The target is a gamma-carboxymuconolactone decarboxylase-like protein from an unclassified Nocardioides.

Target sequence: MEYLSERFPEVADAYRDQFRRTVELDGPLSPRIRELVLLGAYAATRQPRAFALHCERALRSGCDVDEVRQAVLLTLGASATLEWVVDALRSVDEIHQRVTDGEAVVPE

Starting nanobody, numbered sequentially along the chain: EVQLQASGGGLVQAGGSLRLSCAASRSDVKIYLMGWYRQAPGKQRELVASINSDGVPFYPDSVKGRFAISRDNAENTVYLQMNSLKPEDTAVYYCNTETYSGEEFWGQGTQVTVSS

The predicted pose of the binder on its target:
């Protein structure tokens, strides 16, 4: 994103604005459910940094850790490989422990 | 851009109570999470409580049962009621907000000191 902001600032601005409008869209899904949908997508598309950040947000917003595990497990066989699902689940365990201890998720 | 104004800190005896408040200055930014963190000298900043836009709170184990977080969405304000305070609760308390897109904003902090 930094490269895009420096070289093509109008494109970077449009991309950030598109994402903001999408996640802020009013609709029937509660914010908690929206986080679970995003977690499934990030697990399935191999975005470990985004996954870790949104996993922390889901837990801080009252998602049960088993809901997060289920969102990840549902990607198995759809588009995510077993290895990636296992890696994501291990990240959920680590993040859950840190959040329960009041620690920040590393890295943010 | 969200600016945060926190208040309510001070000195209190062990077993006492304090109420912190933090008002966000902008209503045109959709704030998803509001919360409180604290940092004691020589320690890492730690989460104290958070609350989402539907009013669902989260507490780590160290404060569960003693602290209560609430928010007023109309006023963009978050509150932290701290009961049964202990000397180990002594820290600078920071309010924090996070938008739906993950952008974070931090207050300047307010000192809470619990004497034995």
């Amino acid at each position: 994103m930094e490269y895009l902001s420096e070289r093509f600032p109008e494109v970077a601005d449009a991309y950030r604005d598109q994402f903001r409008r999408t996640v802020e869209l009013d609709g029937p899904l509660s914010p908690r459910i929206r986080e679970l949908v995003l977690l499934g997508a990030y697990a399935a598309t191999r975005q470990p940094r985004a996954f870790a950040l949104h996993c922390e947000r889901a837990l801080r917003s009252g998602c049960d850790v088993d809901e997060v595990r289920q969102a990840v497990l549902l990607t198995l066989g759809a588009s995510a490989t077993l290895e990636w699902v296992v890696d994501a689940l291990r990240s959920v365990d680590e993040i859950h422990q840190r959040v329960t201890d009041g620690e920040a998720v590393v890295p943010e | 851009e969200v600016q945060l104004q926190a208040s309510g800190g001070g000195l209190v005896q062990a077993g006492g109570s304090l109420r912190l408040s933090c008002a966000a200055s902008r209503s045109d930014v959709k704030i998803y999470l509001m919360g409180w963190y604290r940092q004691a000298p020589g320690k890492q900043r730690e989460l104290v409580a958070s609350i989402n836009s539907d009013g669902v709170p989260f507490y780590p184990d160290s404060v569960k049962g003693r602290f209560a977080i609430s928010r007023d969405n109309a006023e963009n304000t978050v509150y932290l009621q701290m009961n049964s305070l202990k000397p180990e609760d002594t820290a600078v308390y920071y309010c924090n907000t996070e938008t739906y897109s993950g952008e974070e904003f931090w207050g300047q902090g307010t000192q809470v000191t619990v004497s034995s």

The structures and the changes in binding described here were all computed, not measured.

## Mutant 1

D54M in CDR2, with E98S, Y100M and S101N in CDR3, ranked worse than the starting design. No reliable pose emerged, so only the old contacts can be read. The binder's E98 had formed salt bridges with the target's R57 and R60, which serine cannot do. Y100 had rested on the target's V23 and P31, S101 had met its F19, and D54 had been peripheral. Losing the acid was a plausible cost, although it was not tested alone.

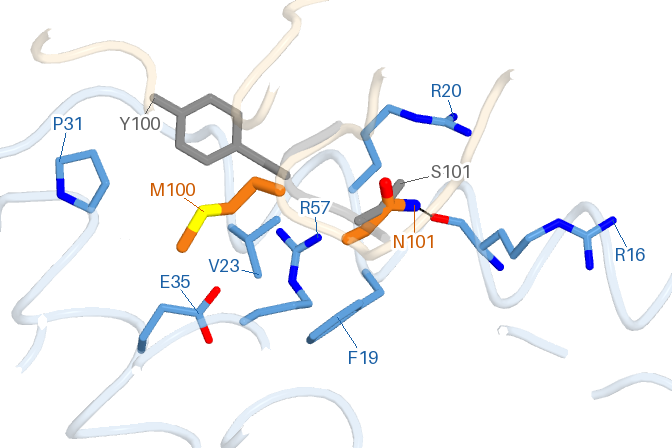
Y100M and S101N near the target's F19, V23, P31 and R57, with old side chains gray, new ones orange and target residues blue. The close-ups each come from a single predicted structure, whose polar contacts are dashed; the description keeps to bonds found in a majority of the models.

## Mutant 2

S50L, V56I and F58H in CDR2, plus Y100F, underperformed the starting design in silico, again without a trustworthy pose. Leucine lacks the hydroxyl with which S50 had bonded to the backbone of the target's R60. Histidine offers a smaller, more polar ring than F58, which had lain against the target's R60 and V99. The other two changes were conservative, but none could be singled out.

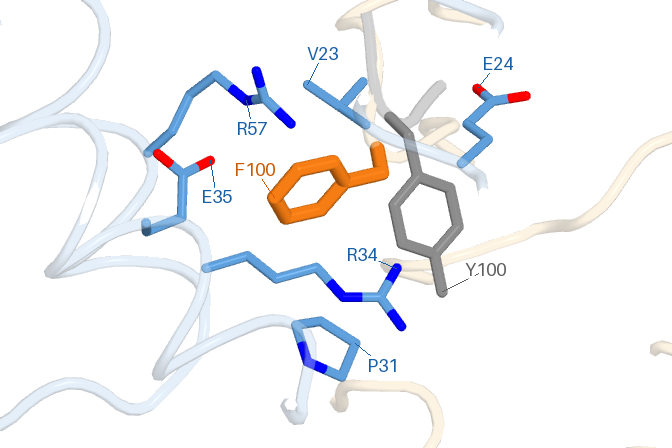
Y100F with the target's V23, P31, E35 and R57.

## Mutant 3

S50T in CDR2 and E104Y in CDR3 ranked better than the start, and this became the best design so far. Threonine preserved the hydrogen bond to the backbone of the target's R60. Where E104 had found no lasting partner, tyrosine hydrogen-bonded to R60 and lay against V106 and P107 in the target's C-terminal tail. The binder's Y37 gave up its own bond to R60 and, along with W106, met the tail too. This new nonpolar contact probably accounted for the gain.

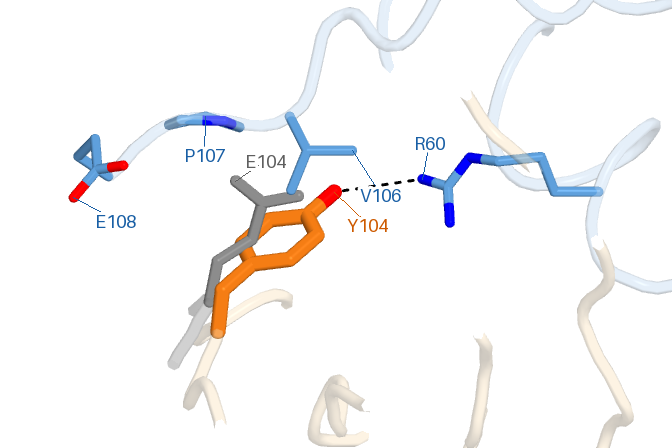
E104Y beside the target's R60, V106 and P107.

## Mutant 4

P57A and F58Y, both in CDR2, gave a poorer predicted binder than mutant 3. Proline had only grazed the target's G62, and alanine made no lasting contact. Tyrosine retained the ring contacts with the target's R60 and V99 and added hydrogen bonds to the backbone of V99 and T100. However, the binder's Y37 came away from the target's A104, and its N52 no longer nestled against S61. Extra hydrogen bonds did not ensure a better design.

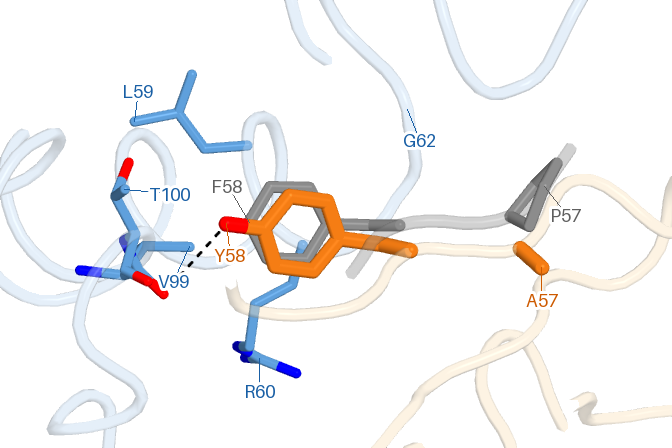
F58Y and P57A near the target's R60, G62, V99 and T100.

## Mutant 5

With P57F and Y100R, the design scored below mutant 3. Phenylalanine remained as peripheral as proline. Arginine bonded to the backbone of the target's V23, but lost the contact with P31 and brought a positive charge close to the target's R34. The binder's N52 also let go of the target's S61. Repulsion from R34 may have contributed.

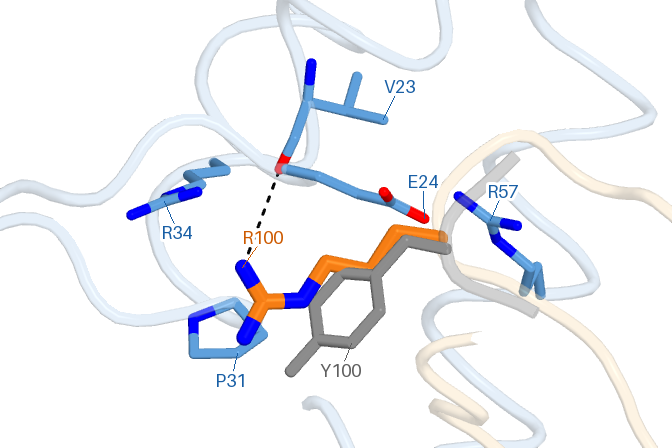
Y100R among the target's V23, P31, R34 and R57.

## Mutant 6

V56L in CDR2 and N96E in CDR3 ranked about level with mutant 3 and were not kept. Leucine, like valine, only brushed the target. E96 reached the target's V106, and the framework's R45 paired with the target's E108. Meanwhile the binder's E98 lost its salt bridge to R57 and Y104 its bond to R60, so gains and losses may have cancelled.

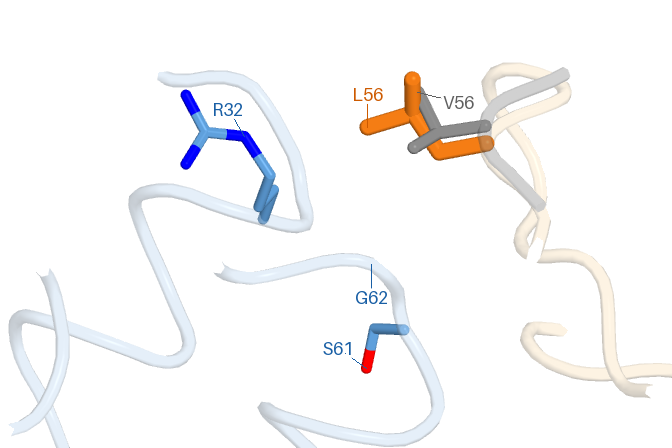
V56L near the target's R32, S61 and G62.

## Mutant 7

T50F and S53G in CDR2, with T99S and S101R in CDR3, ranked far worse than mutant 3. No pose could be assigned with confidence. A bulky ring replaced the hydroxyl that had bonded to the backbone of the target's R60, and arginine replaced a serine lying against the target's F19 and positively charged R20. Crowding and repulsion were both possible. S53 had been marginal, and T99 had bonded to the target's R57 through its backbone.

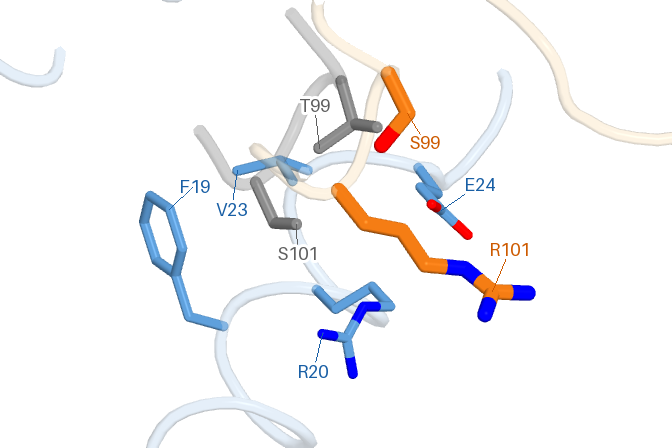
S101R and T99S laid onto the earlier design's pose, with the target's F19, R20, V23 and E24.

## Mutant 8

L33P in CDR1 and G102N in CDR3 left the ranking essentially unchanged, and mutant 3 stayed the best design so far. The pose shifted: proline met the target's R57 where leucine had met S61, and asparagine hydrogen-bonded to the target's Y42 and H54, which glycine had not reached. CDR1 gained a salt bridge from D28 to the target's R20, but K30 left the target's E24 and Y32 left P31. One set of contacts seemed to have been traded for another.

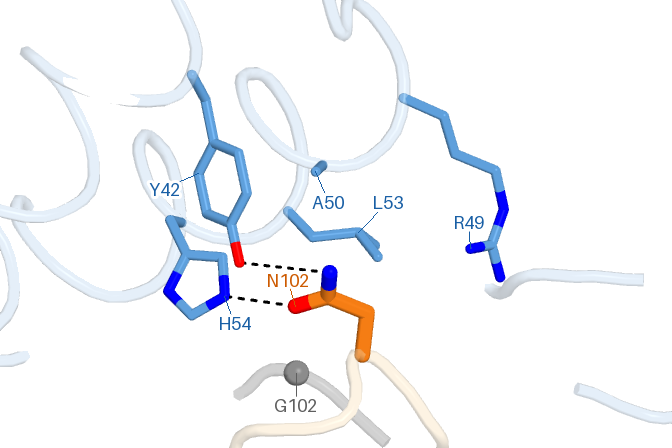
G102N with the target's Y42 and H54, the old binder laid onto the new pose.

## Mutant 9

L33I, Y100I, E103V and Y104H together scored on a par with mutant 3 and were not carried forward. I33 still touched the target's S61, I100 lay against its V23 and E24 instead of V23 and P31, and position 103 remained unengaged. Histidine kept the target's V106 but lost R60 and P107, and CDR1 lost hydrogen bonds to the target's E24 and S61. The contacts do not explain why this cost so little.

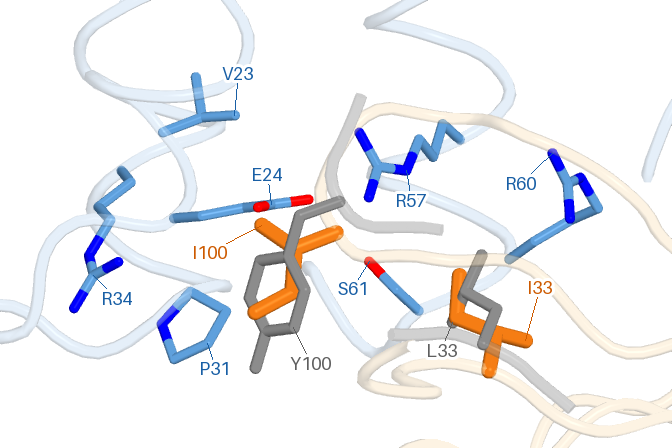
Y100I and L33I with the target's V23, E24, R60 and S61.

## Mutant 10

Pairing F58Y with S101N ranked lower than mutant 3. Asparagine touched the target's F19 and R20 just as serine had. Tyrosine again bonded to the backbone of the target's V99 and T100, and again the binder's Y37 and N52 lost their snug contacts with A104 and S61. The repeat of mutant 4's pattern suggested that the added hydroxyl slightly unseated the binder, though F58Y was never tried alone.

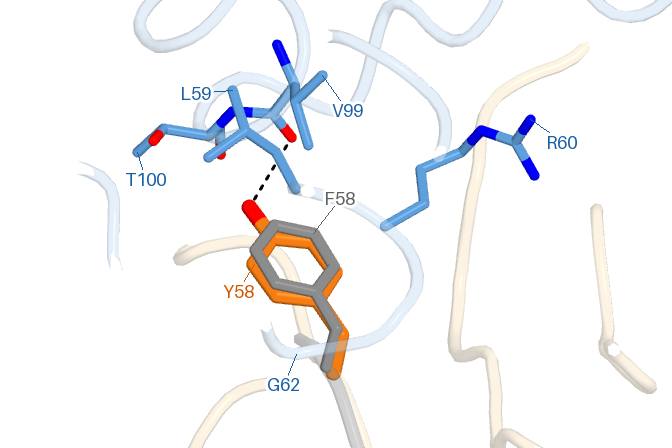
F58Y beside the target's R60, V99 and T100.

## Mutant 11

Y32W in CDR1, combined with Y100N, underperformed mutant 3 in silico. Tryptophan still covered the target's P31 and S61 and reached R32, but lost tyrosine's contact with R57 and its hydrogen bond to S61. Asparagine kept only the backbone bond to the target's R57, apparently being too short to reach V23 and P31. Either change could have loosened this patch.

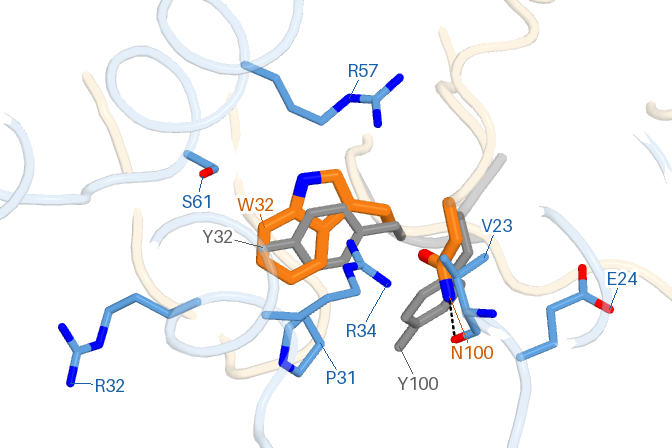
Y32W and Y100N around the target's V23, P31, R32, R57 and S61.

## Mutant 12

K30H and L33E in CDR1, with S101Y and Y104N in CDR3, made a poorer predicted binder than mutant 3. The pose moved. E33 paired with the target's R60, and H30 bonded to its R20 and E24 but lacked lysine's salt bridge to D26. Y101 sat against the target's M1 and Y15 rather than F19 and R20, while N104 kept only P107. The binder's Y32 lost the target's P31 and S61, and the new polar contacts apparently did not compensate.

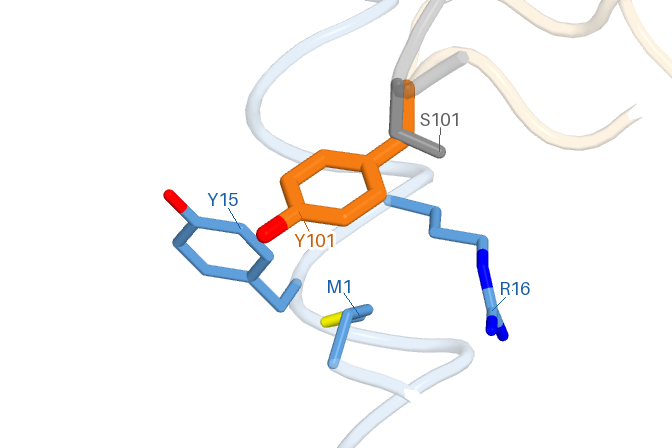
S101Y with the target's M1, Y15 and R16, the old binder laid onto the new pose.

## Mutant 13

D54N and Y100H ranked worse than mutant 3. Position 54 stayed on the fringe, near the target's P31. Histidine reproduced tyrosine's contacts with the target's V23, P31 and R57 and added E24. The one loss was the close fit of the binder's N52 against the target's S61, so the contacts offer little explanation.

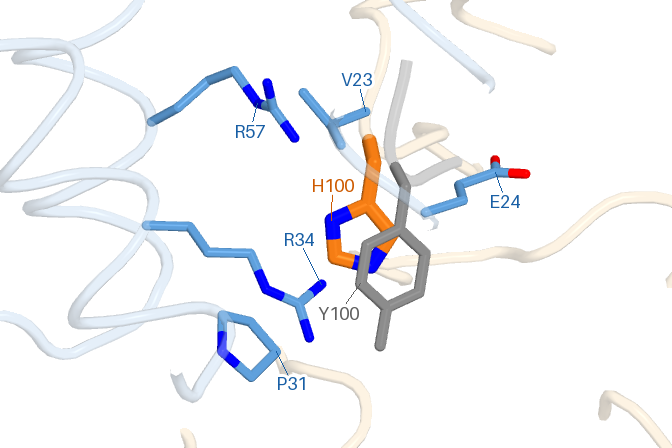
H100, from Y100H, among the target's V23, E24, P31 and R57.

## Mutant 14

N52A in CDR2 and Y100Q outperformed mutant 3 in silico, giving a new best design so far. Alanine gave up the hydrogen bond to the backbone of the target's S61 but stayed against that residue. Glutamine retained the target's V23 and P31 and hydrogen-bonded to P31's backbone and to E35. Longer than asparagine and uncharged, unlike arginine, it seemed well matched to this partly polar site.

The binder's D54 also gained a salt bridge to the target's R32, and V56 touched the same residue, perhaps because alanine let CDR2 settle closer. The binder's hydrogen bonds from the backbones of residues 99 and 100 to R57, and from Y104 to R60, were lost. Both mutations may have helped.

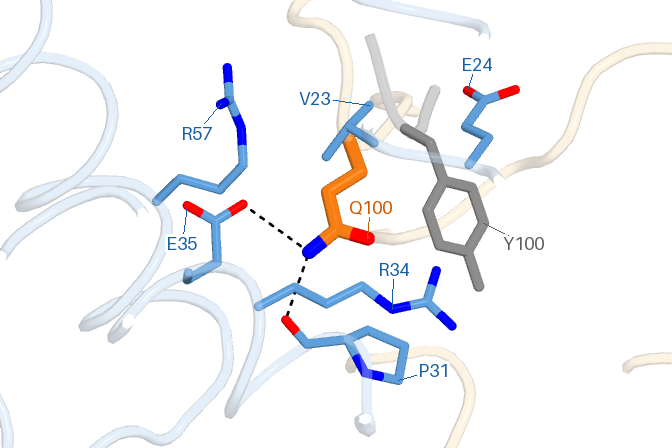
Y100Q with the target's V23, P31, R34 and E35.

## Mutant 15

S53D, V56G and P57T in CDR2, plus E103R in CDR3, scored above mutant 14 and took over as the best design so far. The new CDR2 residues only skimmed the target, and glycine gave up valine's contact with the target's R32. Any benefit there may have come from a more flexible loop. R103 formed a salt bridge with the target's E24, which glutamate could not, although it also lay near the like charge of R20. The framework's R45 and E46 gained contacts with the target's E108 and G102. The credit could not be divided.

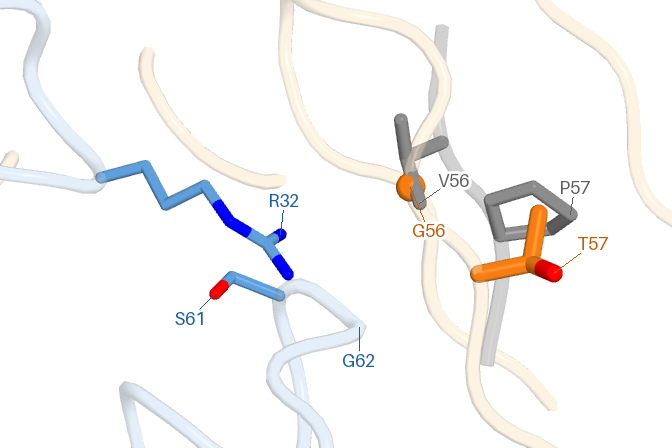
V56G and P57T near the target's R32, S61 and G62.

## Mutant 16

Y32F and A52R ranked lower than mutant 15. Phenylalanine kept the ring contacts with the target's P31, R57 and S61 but could not hydrogen-bond to S61. Arginine bonded to the backbone of S61, at the price of placing a positive charge beside the target's R32. The framework contacts with the target's E108 and G102 also disappeared. The missing hydroxyl and the repulsion were both plausible causes.

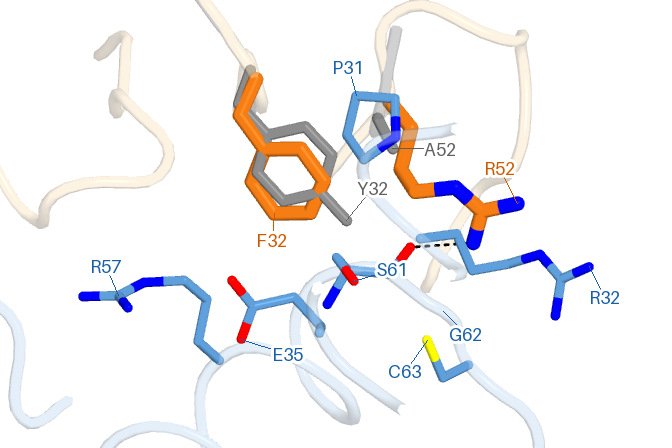
Y32F and A52R with the target's P31, R32, R57 and S61.

## Mutant 17

The combination of L33S and G56T scored far below mutant 15. Leucine had rested against the target's R60 and S61, whereas serine held nothing. Threonine touched the target's G62, but the binder's A52 came away from S61 and F58 from L59. Since isoleucine and proline had been tolerated at position 33 in other combinations, lost nonpolar bulk was a likely factor. Replacing the glycine may also have mattered.

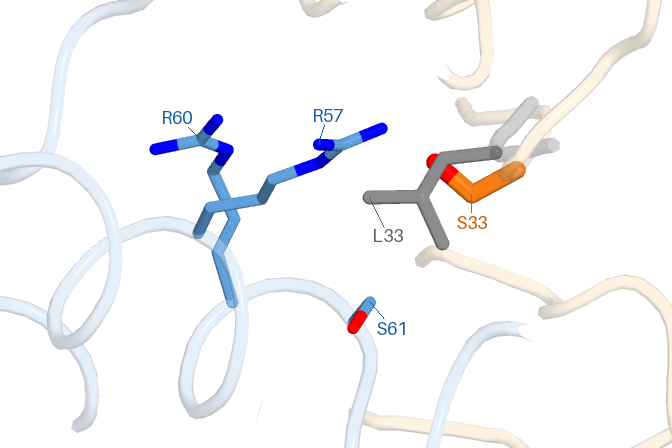
L33S opposite the target's R57, R60 and S61.

## Mutant 18

Q100Y and Y104Q, both in CDR3, ranked worse than mutant 15. Tyrosine at 100 recovered the backbone bond to the target's R57 but lost glutamine's hydrogen bonds to P31 and E35. At 104, tyrosine had by now been bonding to the target's R57 while covering V106 and P107, and glutamine merely grazed R60 and P107. The same two side chains were thus predicted to work better the other way round.

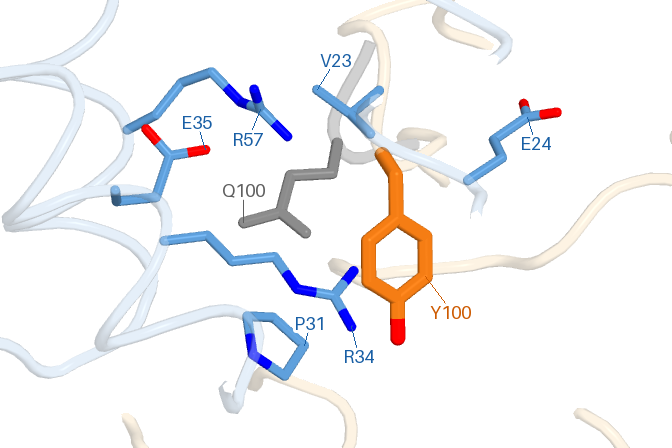
Q100Y among the target's V23, P31, E35 and R57.

## What the target wants

The best design overall was mutant 15, carrying S50T, N52A, S53D, V56G, P57T, Y100Q, E103R and E104Y. It ranked far better than the start, with a moderately confident predicted interface.

Final sequence: EVQLQASGGGLVQAGGSLRLSCAASRSDVKIYLMGWYRQAPGKQRELVATIADDGGTFYPDSVKGRFAISRDNAENTVYLQMNSLKPEDTAVYYCNTETQSGRYFWGQGTQVTVSS

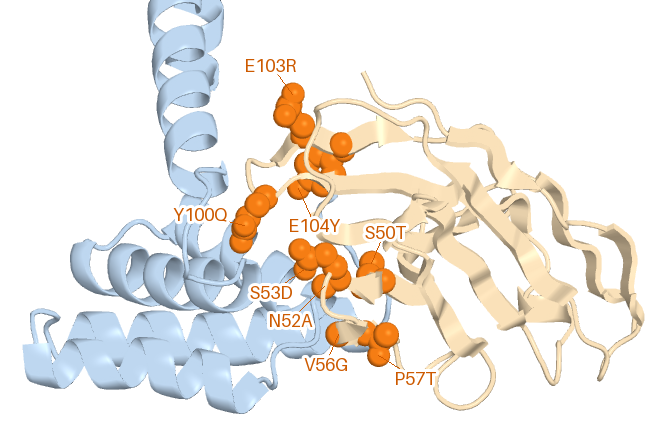
The final complex, with the target pale blue, the binder pale orange and side chains that differ from the start as orange spheres.

The predictions favor a binder built around the target's helical R57, R60 and S61. On the binder, that means an acid at 98 to pair with the arginines, tyrosine at 32 for both ring and hydroxyl, a nonpolar side chain at 33, a small hydroxyl-bearing one at 50 and phenylalanine at 58. Alanine at 52 and glycine at 56 fitted alongside them.

On one flank, the models favor glutamine at 100, reaching the target's V23, P31 and E35, with the basic K30 and R103 facing the target's D26 and E24. On the other, they favor tyrosine at 104 against the target's V106 and P107, supported by the framework's Y37, R45 and W106. The binder's L47 and D61 add backbone hydrogen bonds to the target's G102 and T100.

The predictions disfavor arginine at 52 or 100, near the target's R32 and R34, as well as bulk at 50, serine at 33 and tyrosine at 58. Every mutation was tested alongside others, so these preferences remain inferences.